A phenylalanine lies just beyond a pair of prolines in one loop of the target, a polyketide cyclase/dehydrase/lipid transport protein from Xanthomonadaceae, or possibly one domain of it. Nearby strands and helices carry several charged side chains. The binder is a 66-residue miniprotein. None of its versions has been made or assayed, and all structures and binding effects described here are computed.

The target sequence is: MQTPTSPDSRVQRTLSIGAPAETLLRAWCDPQVQQRLLADWAMLVSGDEQRMVWSIRLPGARQMRLESRQAEAVPGQRVRYVSEGEHDVRLDTELSVRPAPADFGTEARLRVGYALPGGAVAETLVKWLGSAPERVLGTVLRRFKALLETGEVPTLERNPSAREDDRR

The starting binder sequence is: SEARRRRYRRALRKAYDYFQGEGEYDESDYEAMRALMAKFSKDPDAFTERDYRELVRLLRKYGVAV

This is the structural model for those sequences.
């Protein structure tokens, strides 16, 4: 099989984002948001929140088609996409959310599992993805955080003062 | 005391800031730090010196000065 440094088939990264859980989940499903997150690696060809078609940039001015389909959406908890690309490339991408401690907003966990065709093809694609898949996930999540926090009214969202309704 | 609470809060903030950055980390360490933060947030007076030592151990593992 392929080995980016080990034969692990899954990577994940967690980040705290100052926005409500439902806002994160809805934004993740928006194709225009996804395009902004993935711009360094892919171009959105078409689609909606249920199905997206991507053109993945490969070395040497080559491109690979990848189709993502929403496989699961659990309100307030998670959304999952399964993707199939040329050469039997498959991805399973899940964004899940939970409250962050100490009012730091919502924790978003991005988990990506992948299955690649065997042999040299798989190894080439893994090398192209990057020598550090965890770094890619971190970059995507940090972009997501930046987008959500500047796209909301930052002074009120998830700020303790924005929850001045409280009593308890 | 107030001085201990302030010291604990400062260390917790440093840890959380590290895990929000670009550094690599083990997911289990993230969960351990998260649990310590949740404990302090729920009741600062229940946060012990042993909890603080665990937090410092995490910070040192990642090269973060207390």
């Amino acid at each position: 099989m392929q080995t980016p440094t080990s034969p692990d088939s899954r990577v994940q990264r967690t980040l705290s984002i100052g926005a409500p859980a439902e806002t994160l989940l809805r934004a993740w499903c928006d194709p225009q948001v996804q395009q902004r997150l993935l711009a360094d690696w892919a171009m959105l060809v078409s689609g909606d929140e249920q199905r997206m078609v991507w053109s993945i940039r490969l070395p040497g001015a080559r491109q690979m088609r990848l189709e993502s389909r929403q496989a699961e959406a659990v309100p307030g908890q998670r959304v999952r996409y399964v993707s199939e690309g040329e050469h039997d490339v498959r991805l399973d991408t899940e964004l899940s959310v939970r409250p962050a401690p100490a009012d730091f907003g919502t924790e978003a966990r991005l988990r990506v599992g992948y299955a690649l065709p065997g042999g040299a093809v798989a190894e080439t694609l893994v090398k192209w993805l990057g020598s550090a898949p965890e770094r890619v996930l971190g970059t995507v999540l940090r972009r997501f955080k930046a987008l959500l926090e500047t796209g909301e009214v930052p002074t009120l969202e998830r700020n303790p003062s924005a929850r001045e309704d409280d009593r308890r | 005391s107030e001085a201990r609470r302030r010291r604990y809060r400062r260390a917790l903030r440093k840890a959380y800031d590290y895990f929000q950055g670009e550094g690599e980390y083990d997911e289990s360490d993230y969960e351990a730090m998260r649990a310590l933060m949740a404990k302090f947030s729920k009741d600062p007076d229940a946060f012990t010196e042993r909890d603080y030592r665990e937090l410092v151990r995490l910070l040192r593992k990642y090269g973060v000065a207390v």

The starting binder cannot be placed reliably on the target. It serves as the first template, meaning the best design so far, from which each mutant is made and against which it is judged. All substitutions are in the binder.

Changing glycine 23 to alanine and arginine 34 to histidine reduces predicted binding. The first substitution restricts a flexible loop position, and the second shortens a side chain in helix 2 and removes most of its charge. Neither mutant nor template docks convincingly, so there are no contacts to explain the loss.

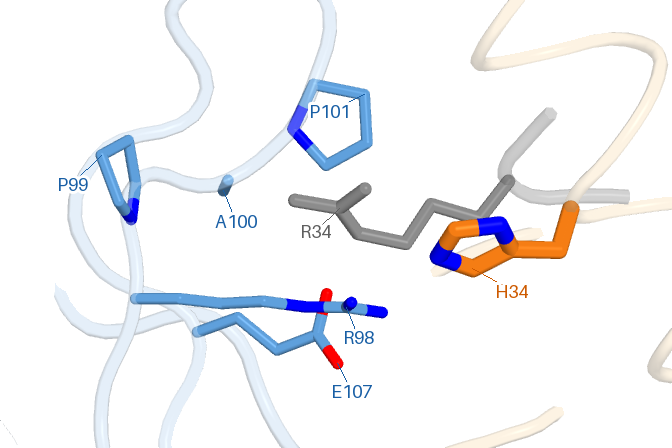
Arginine 34 to histidine near target Arg98, Pro101 and Glu107, with the old side chain gray, the new one orange and target residues blue. Each close-up shows one of several predicted models, with close polar atoms joined by dashes; the text counts only contacts that most of the models share.

With arginine 34 to tyrosine and methionine 37 to tryptophan, predicted binding is improved. A defined complex now appears. Tyr34 lies against target Arg98, Pro101 and Glu107 and hydrogen-bonds to the backbone of Pro99. One helical turn along, Trp37 rests on target Pro101 and Phe104. Aromatic faces pair well with proline and phenylalanine rings, which probably helps helix 2 settle on this loop, although the share of each substitution is unknown. This mutant becomes the template.

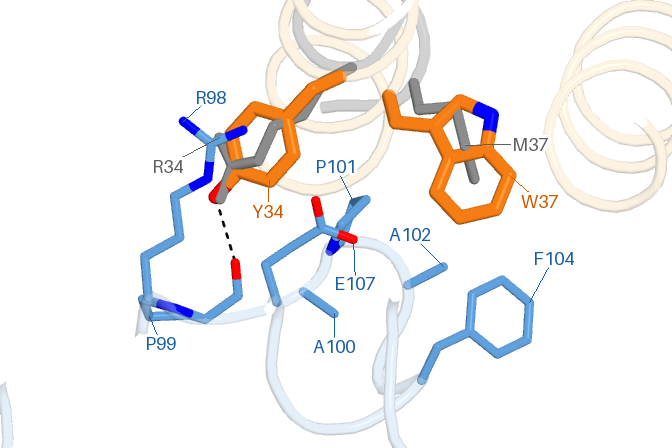
Arginine 34 to tyrosine and methionine 37 to tryptophan, with target Arg98 through Ala102, Phe104 and Glu107.

Glutamine 20 to isoleucine, in helix 1, brings a large predicted loss. In the template, Gln20 lies along target Leu15 and Ser16 and hydrogen-bonds to the Ser16 backbone. Isoleucine cannot make that side-chain bond, and the mutant has no dependable placement. The target strand appears to need a polar partner of the right reach.

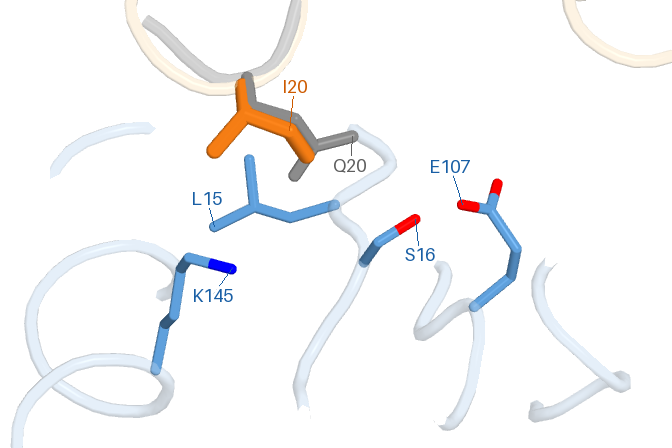
Glutamine 20 to isoleucine, overlaid on the template's pose beside target Leu15 and Ser16.

The mutant combining glutamate 24 to aspartate with glutamate 27 to leucine scores below the template. Glu24, in the binder's loop, had formed a salt bridge with target Arg135, while Glu27 of helix 2 had rested against target Gln12. The docking becomes uncertain, and either the shortened acid or the hydrophobic leucine could be responsible.

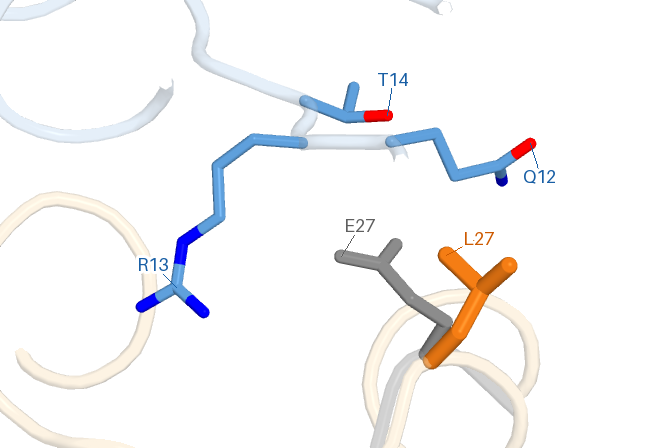
Glutamate 27 to leucine, superimposed on the template's pose near target Gln12, Arg13 and Thr14.

Predicted binding is sharply reduced by glutamine 20 to threonine together with glutamate 24 to tyrosine. Threonine is polar but probably too short to reproduce the bond from Gln20 to the target's Ser16 backbone, and tyrosine has no charge to offer target Arg135. No reliable complex remains to show which matters more.

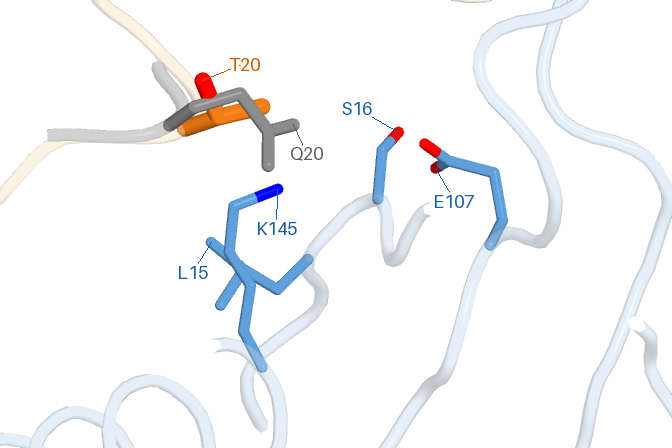
Glutamine 20 to threonine, laid onto the template's pose next to target Leu15 and Ser16.

Glutamate 27 to aspartate, on its own, gives a large predicted gain. Asp27 touches target Gln12 as glutamate did, and farther along the helix Trp37 adds a contact with target Ala102. These small differences hardly explain so large an effect. The shorter acid may seat helix 2 better against the target, or stabilize the start of the helix, where aspartate is often favorable. Asp27 is carried forward in the new template.

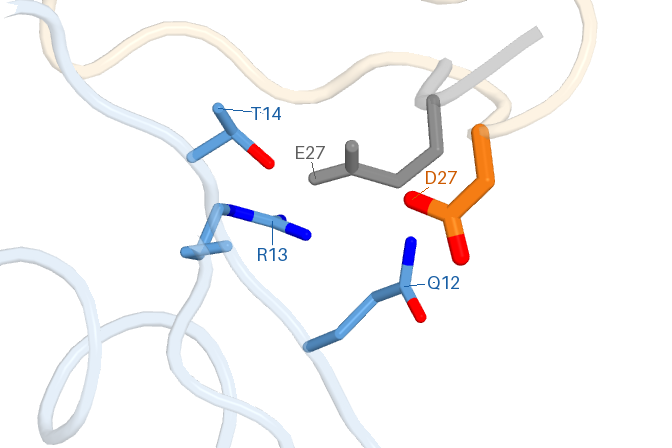
Glutamate 27 to aspartate beside target Gln12, Arg13 and Thr14.

A mutant carrying aspartate 27 to glutamate and glutamate 31 to methionine scores far below the template. It undoes the preceding gain and also removes the helix 2 acid that formed a salt bridge with target Arg98. Its position on the target is no longer well defined. Since the reversal alone should be costly, the value of the Glu31 bridge remains uncertain.

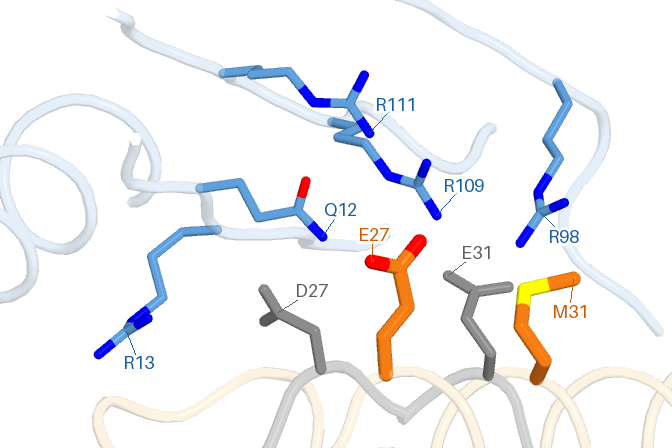
Aspartate 27 to glutamate and glutamate 31 to methionine, with target Gln12, Arg13, Arg98, Arg109 and Arg111.

Glutamate 22 to aspartate, paired with aspartate 27 to glutamate, produces a large predicted loss. In the binder's loop, Glu22 had lain against target Arg142 in a salt bridge, whereas Asp22 only grazes that arginine. Glu27 keeps the contact with target Gln12 and even forms hydrogen bonds to Gln12 and Thr14. Added hydrogen bonds evidently do not guarantee a better design.

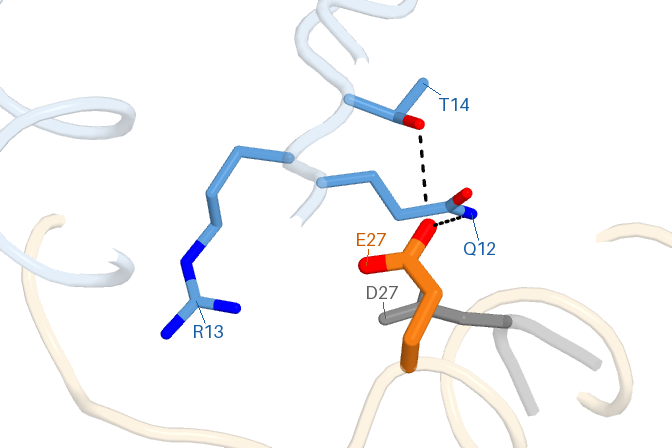
Aspartate 27 to glutamate near target Gln12, Arg13 and Thr14.

Methionine 33 to tyrosine and alanine 38 to serine together improve predicted binding. Neither of these helix 2 positions had a persistent target contact. Now Tyr33 brushes target Glu107 and Ser38 brushes target Pro101, while binder Tyr16 loses its contact with Pro101. Such marginal contacts do not account for the gain, and neither substitution can be credited separately. Both enter the template.

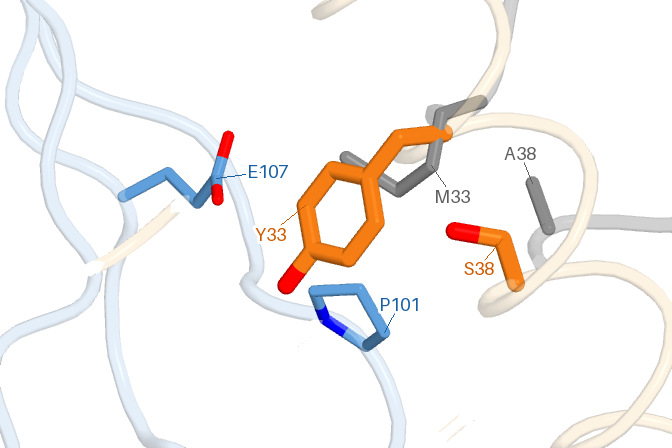
Methionine 33 to tyrosine and alanine 38 to serine, with target Pro101 and Glu107.

When glutamate 22 to aspartate is made alone, predicted binding is essentially unchanged. The salt bridge to target Arg142 again dwindles to a faint contact, and binder Gln20 picks up packing against target Ser16. The bridge thus seems dispensable, which points to Glu27 as the likely cause of the earlier loss with Asp22, though that mutant had a different template. Glu22 is retained.

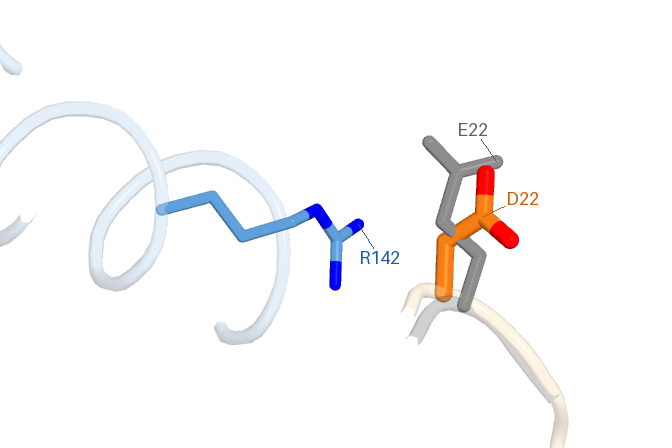
Glutamate 22 to aspartate beside target Arg142.

Combining glutamate 22 to aspartate with serine 28 to glutamate leaves the mutant about level with the template. Asp22 and Gln20 behave as they do in the single mutant. Position 28, in helix 2, has no lasting target contact as either serine or glutamate, so the extra charge apparently finds no partner.

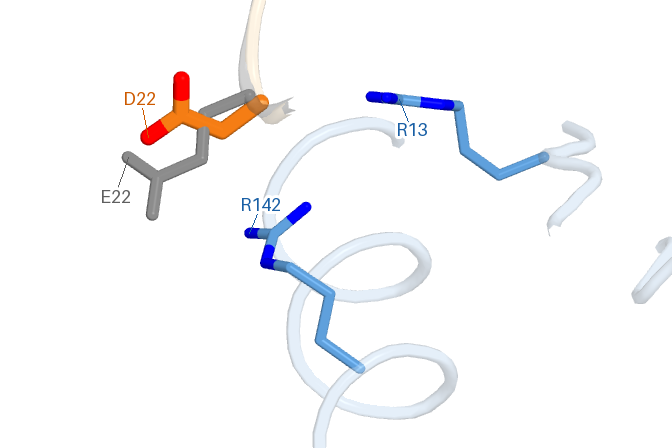
Glutamate 22 to aspartate, shown with target Arg13 and Arg142.

Predicted binding is reduced when aspartate 27 changes to phenylalanine and tryptophan 37 to methionine. Phe27 reaches target Arg109 as well as Gln12, but gives up the negative charge. Met37 still touches target Pro101 and Phe104 but misses Ala102, and binder Glu22 loses its salt bridge to target Arg142. A bulky residue at 27 and the missing ring at 37 are both plausible causes.

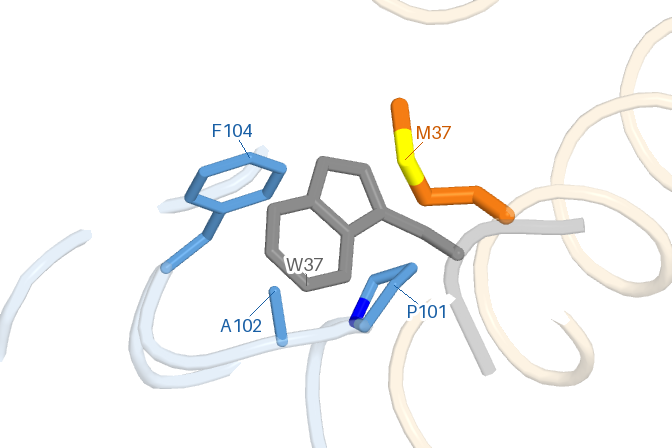
Tryptophan 37 to methionine against target Pro101, Ala102 and Phe104.

Tyrosine 25 to methionine with tyrosine 34 to arginine leads to a large predicted loss. Tyr25, in the binder's loop, had rested on target Arg13, and methionine does not sustain that contact. Arg34 keeps the hydrogen bond to the target's Pro99 backbone and forms a salt bridge with Glu107, but it leaves Pro101 and brings its positive charge close to Arg98. Binder Asp27 also parts from target Gln12, while Gln20 gains contact with target Ser16. Charge repulsion and lost aromatic packing probably outweigh the new bridge.

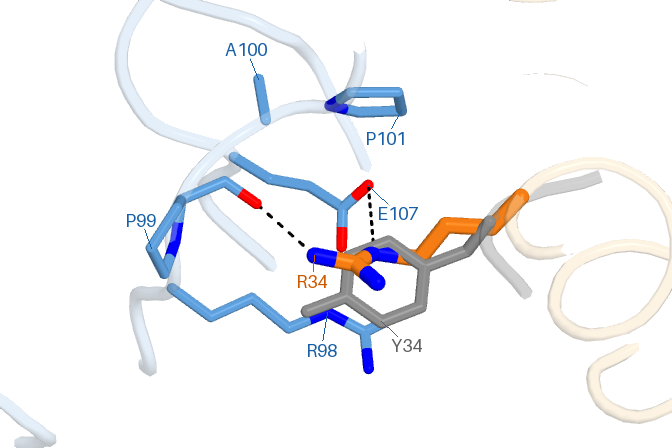
Tyrosine 34 to arginine among target Arg98, Pro99, Pro101 and Glu107.

Glutamate 24 to arginine and tryptophan 37 to tyrosine leave predicted binding about the same. In this template Glu24 pairs with target Arg13 and Arg135, and Arg24 pairs instead with target Glu134, so either charge can find a partner. Tyr37 covers target Pro101 and Phe104 without reaching Ala102, and binder Gln20 again adds contact with target Ser16. The smaller ring appears adequate, unless the two substitutions offset each other. The template is kept.

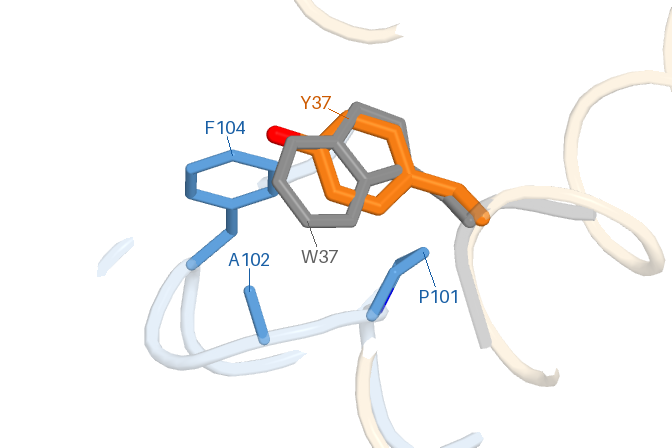
Tryptophan 37 to tyrosine beside target Pro101, Ala102 and Phe104.

With glycine 21 to tyrosine, the mutant scores far below the template. This loop glycine had only skimmed target Arg142. Tyr21 makes glancing contacts with target Lys145 and Arg163, and its neighbor Glu22 loses both its packing and its salt bridge with Arg142. As Asp22 gave up that bridge at little cost, the likelier explanation is that the loop needs the small size or backbone freedom of glycine.

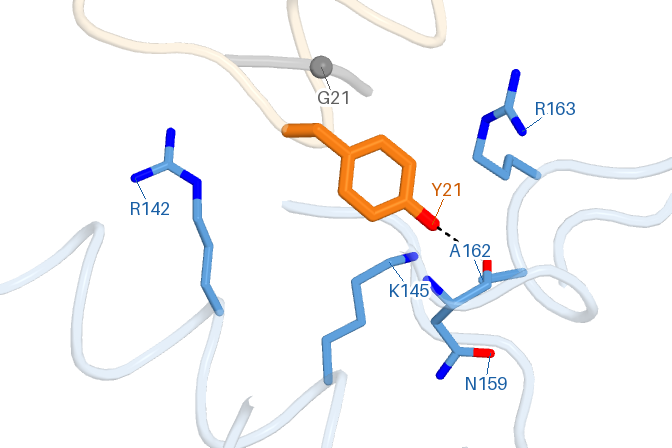
Glycine 21 to tyrosine near target Arg142, Lys145 and Arg163.

Glutamine 20 to histidine, made with tyrosine 25 to glutamine, greatly reduces predicted binding. His20 stays against target Leu15, but its backbone hydrogen bond goes to target Thr14 instead of Ser16. Gln25 fails to hold the contact with target Arg13. Either change could be costly: every replacement tried for Gln20 or Tyr25 occurs in a much poorer mutant, although only Ile20 is examined alone.

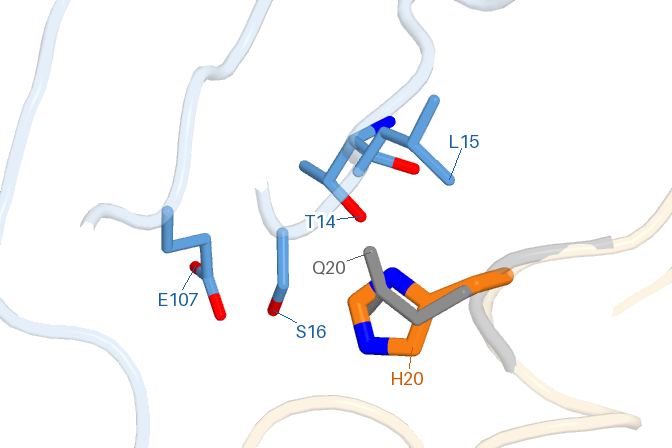
Glutamine 20 to histidine, with the old binder overlaid on the new pose near target Thr14, Leu15 and Ser16.

Arginine 60 to lysine has no appreciable effect on predicted binding. This helix 3 position keeps its positive charge and stays clear of the target with either side chain. The substitution is not carried forward.

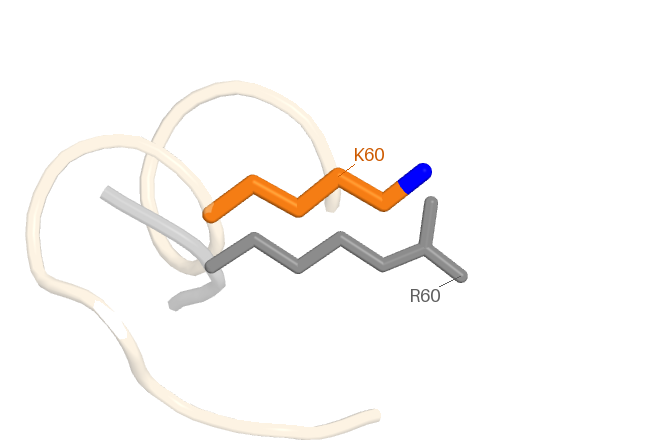
Arginine 60 to lysine, with no target residue close enough to be drawn.

Tyrosine 30 to valine and serine 41 to methionine, both in helix 2, cause a large predicted loss. Tyr30 had spanned target Thr14 and Glu107, hydrogen-bonding to the glutamate. Ser41 had fitted against target Ala102 and bonded to its backbone. Valine lacks the reach of tyrosine, methionine is bulkier than serine, and neither has a hydroxyl. The mutant cannot be docked with any certainty, and the two effects cannot be separated.

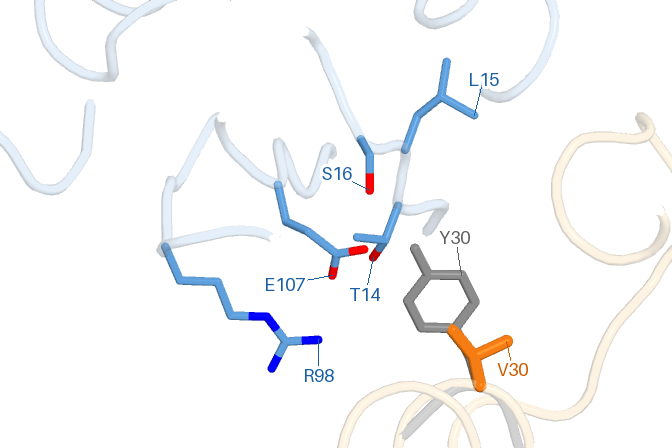
Tyrosine 30 to valine, placed on the template's pose near target Thr14, Arg98 and Glu107.

The best design overall is therefore the template carrying Asp27, Tyr33, Tyr34, Trp37 and Ser38. Its predicted binding is far above that of the starting binder, and its modelled interface is well defined.

Its sequence is: SEARRRRYRRALRKAYDYFQGEGEYDDSDYEAYYALWSKFSKDPDAFTERDYRELVRLLRKYGVAV

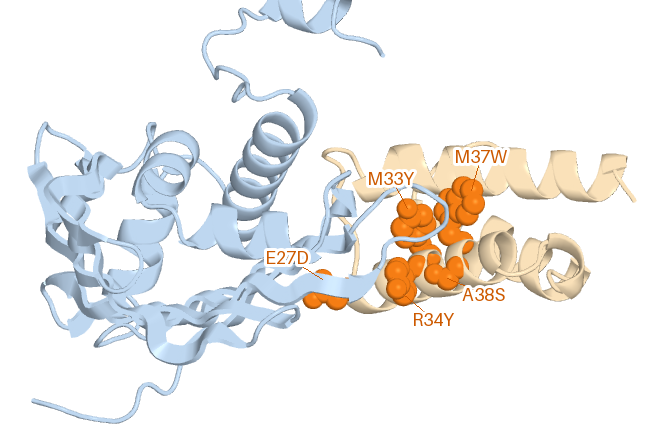
The whole final complex, with the target pale blue, the binder pale orange and side chains that differ from the start as orange spheres.

For this target, the predictions favor a helix that presents aromatic rings to the proline-containing loop. Binder Tyr34 meets target Arg98, Pro101 and Glu107 and bonds to the Pro99 backbone. Trp37 covers target Pro101, Ala102 and Phe104, with tyrosine a possible alternative, and Tyr16 from helix 1 also touches Phe104. Binder Tyr30 and Ser41 offer hydroxyls to target Glu107 and the Ala102 backbone, and Glu31 pairs with target Arg98, though none of these three is varied alone. Tyr33 and Ser38 help as a pair from the margins.

Along the target strand from Gln12 to Ser16, the predictions favor glutamine at binder position 20 and the short acid aspartate at 27, and, less certainly, tyrosine at 25 against target Arg13. The binder's loop does best with glycine at 21, while the salt bridges from positions 22 and 24 appear more adaptable. The substitutions to avoid are a hydrophobic residue such as isoleucine at 20, bulk at 21, a longer side chain at 27 and, probably, a positive charge at 34 beside target Arg98.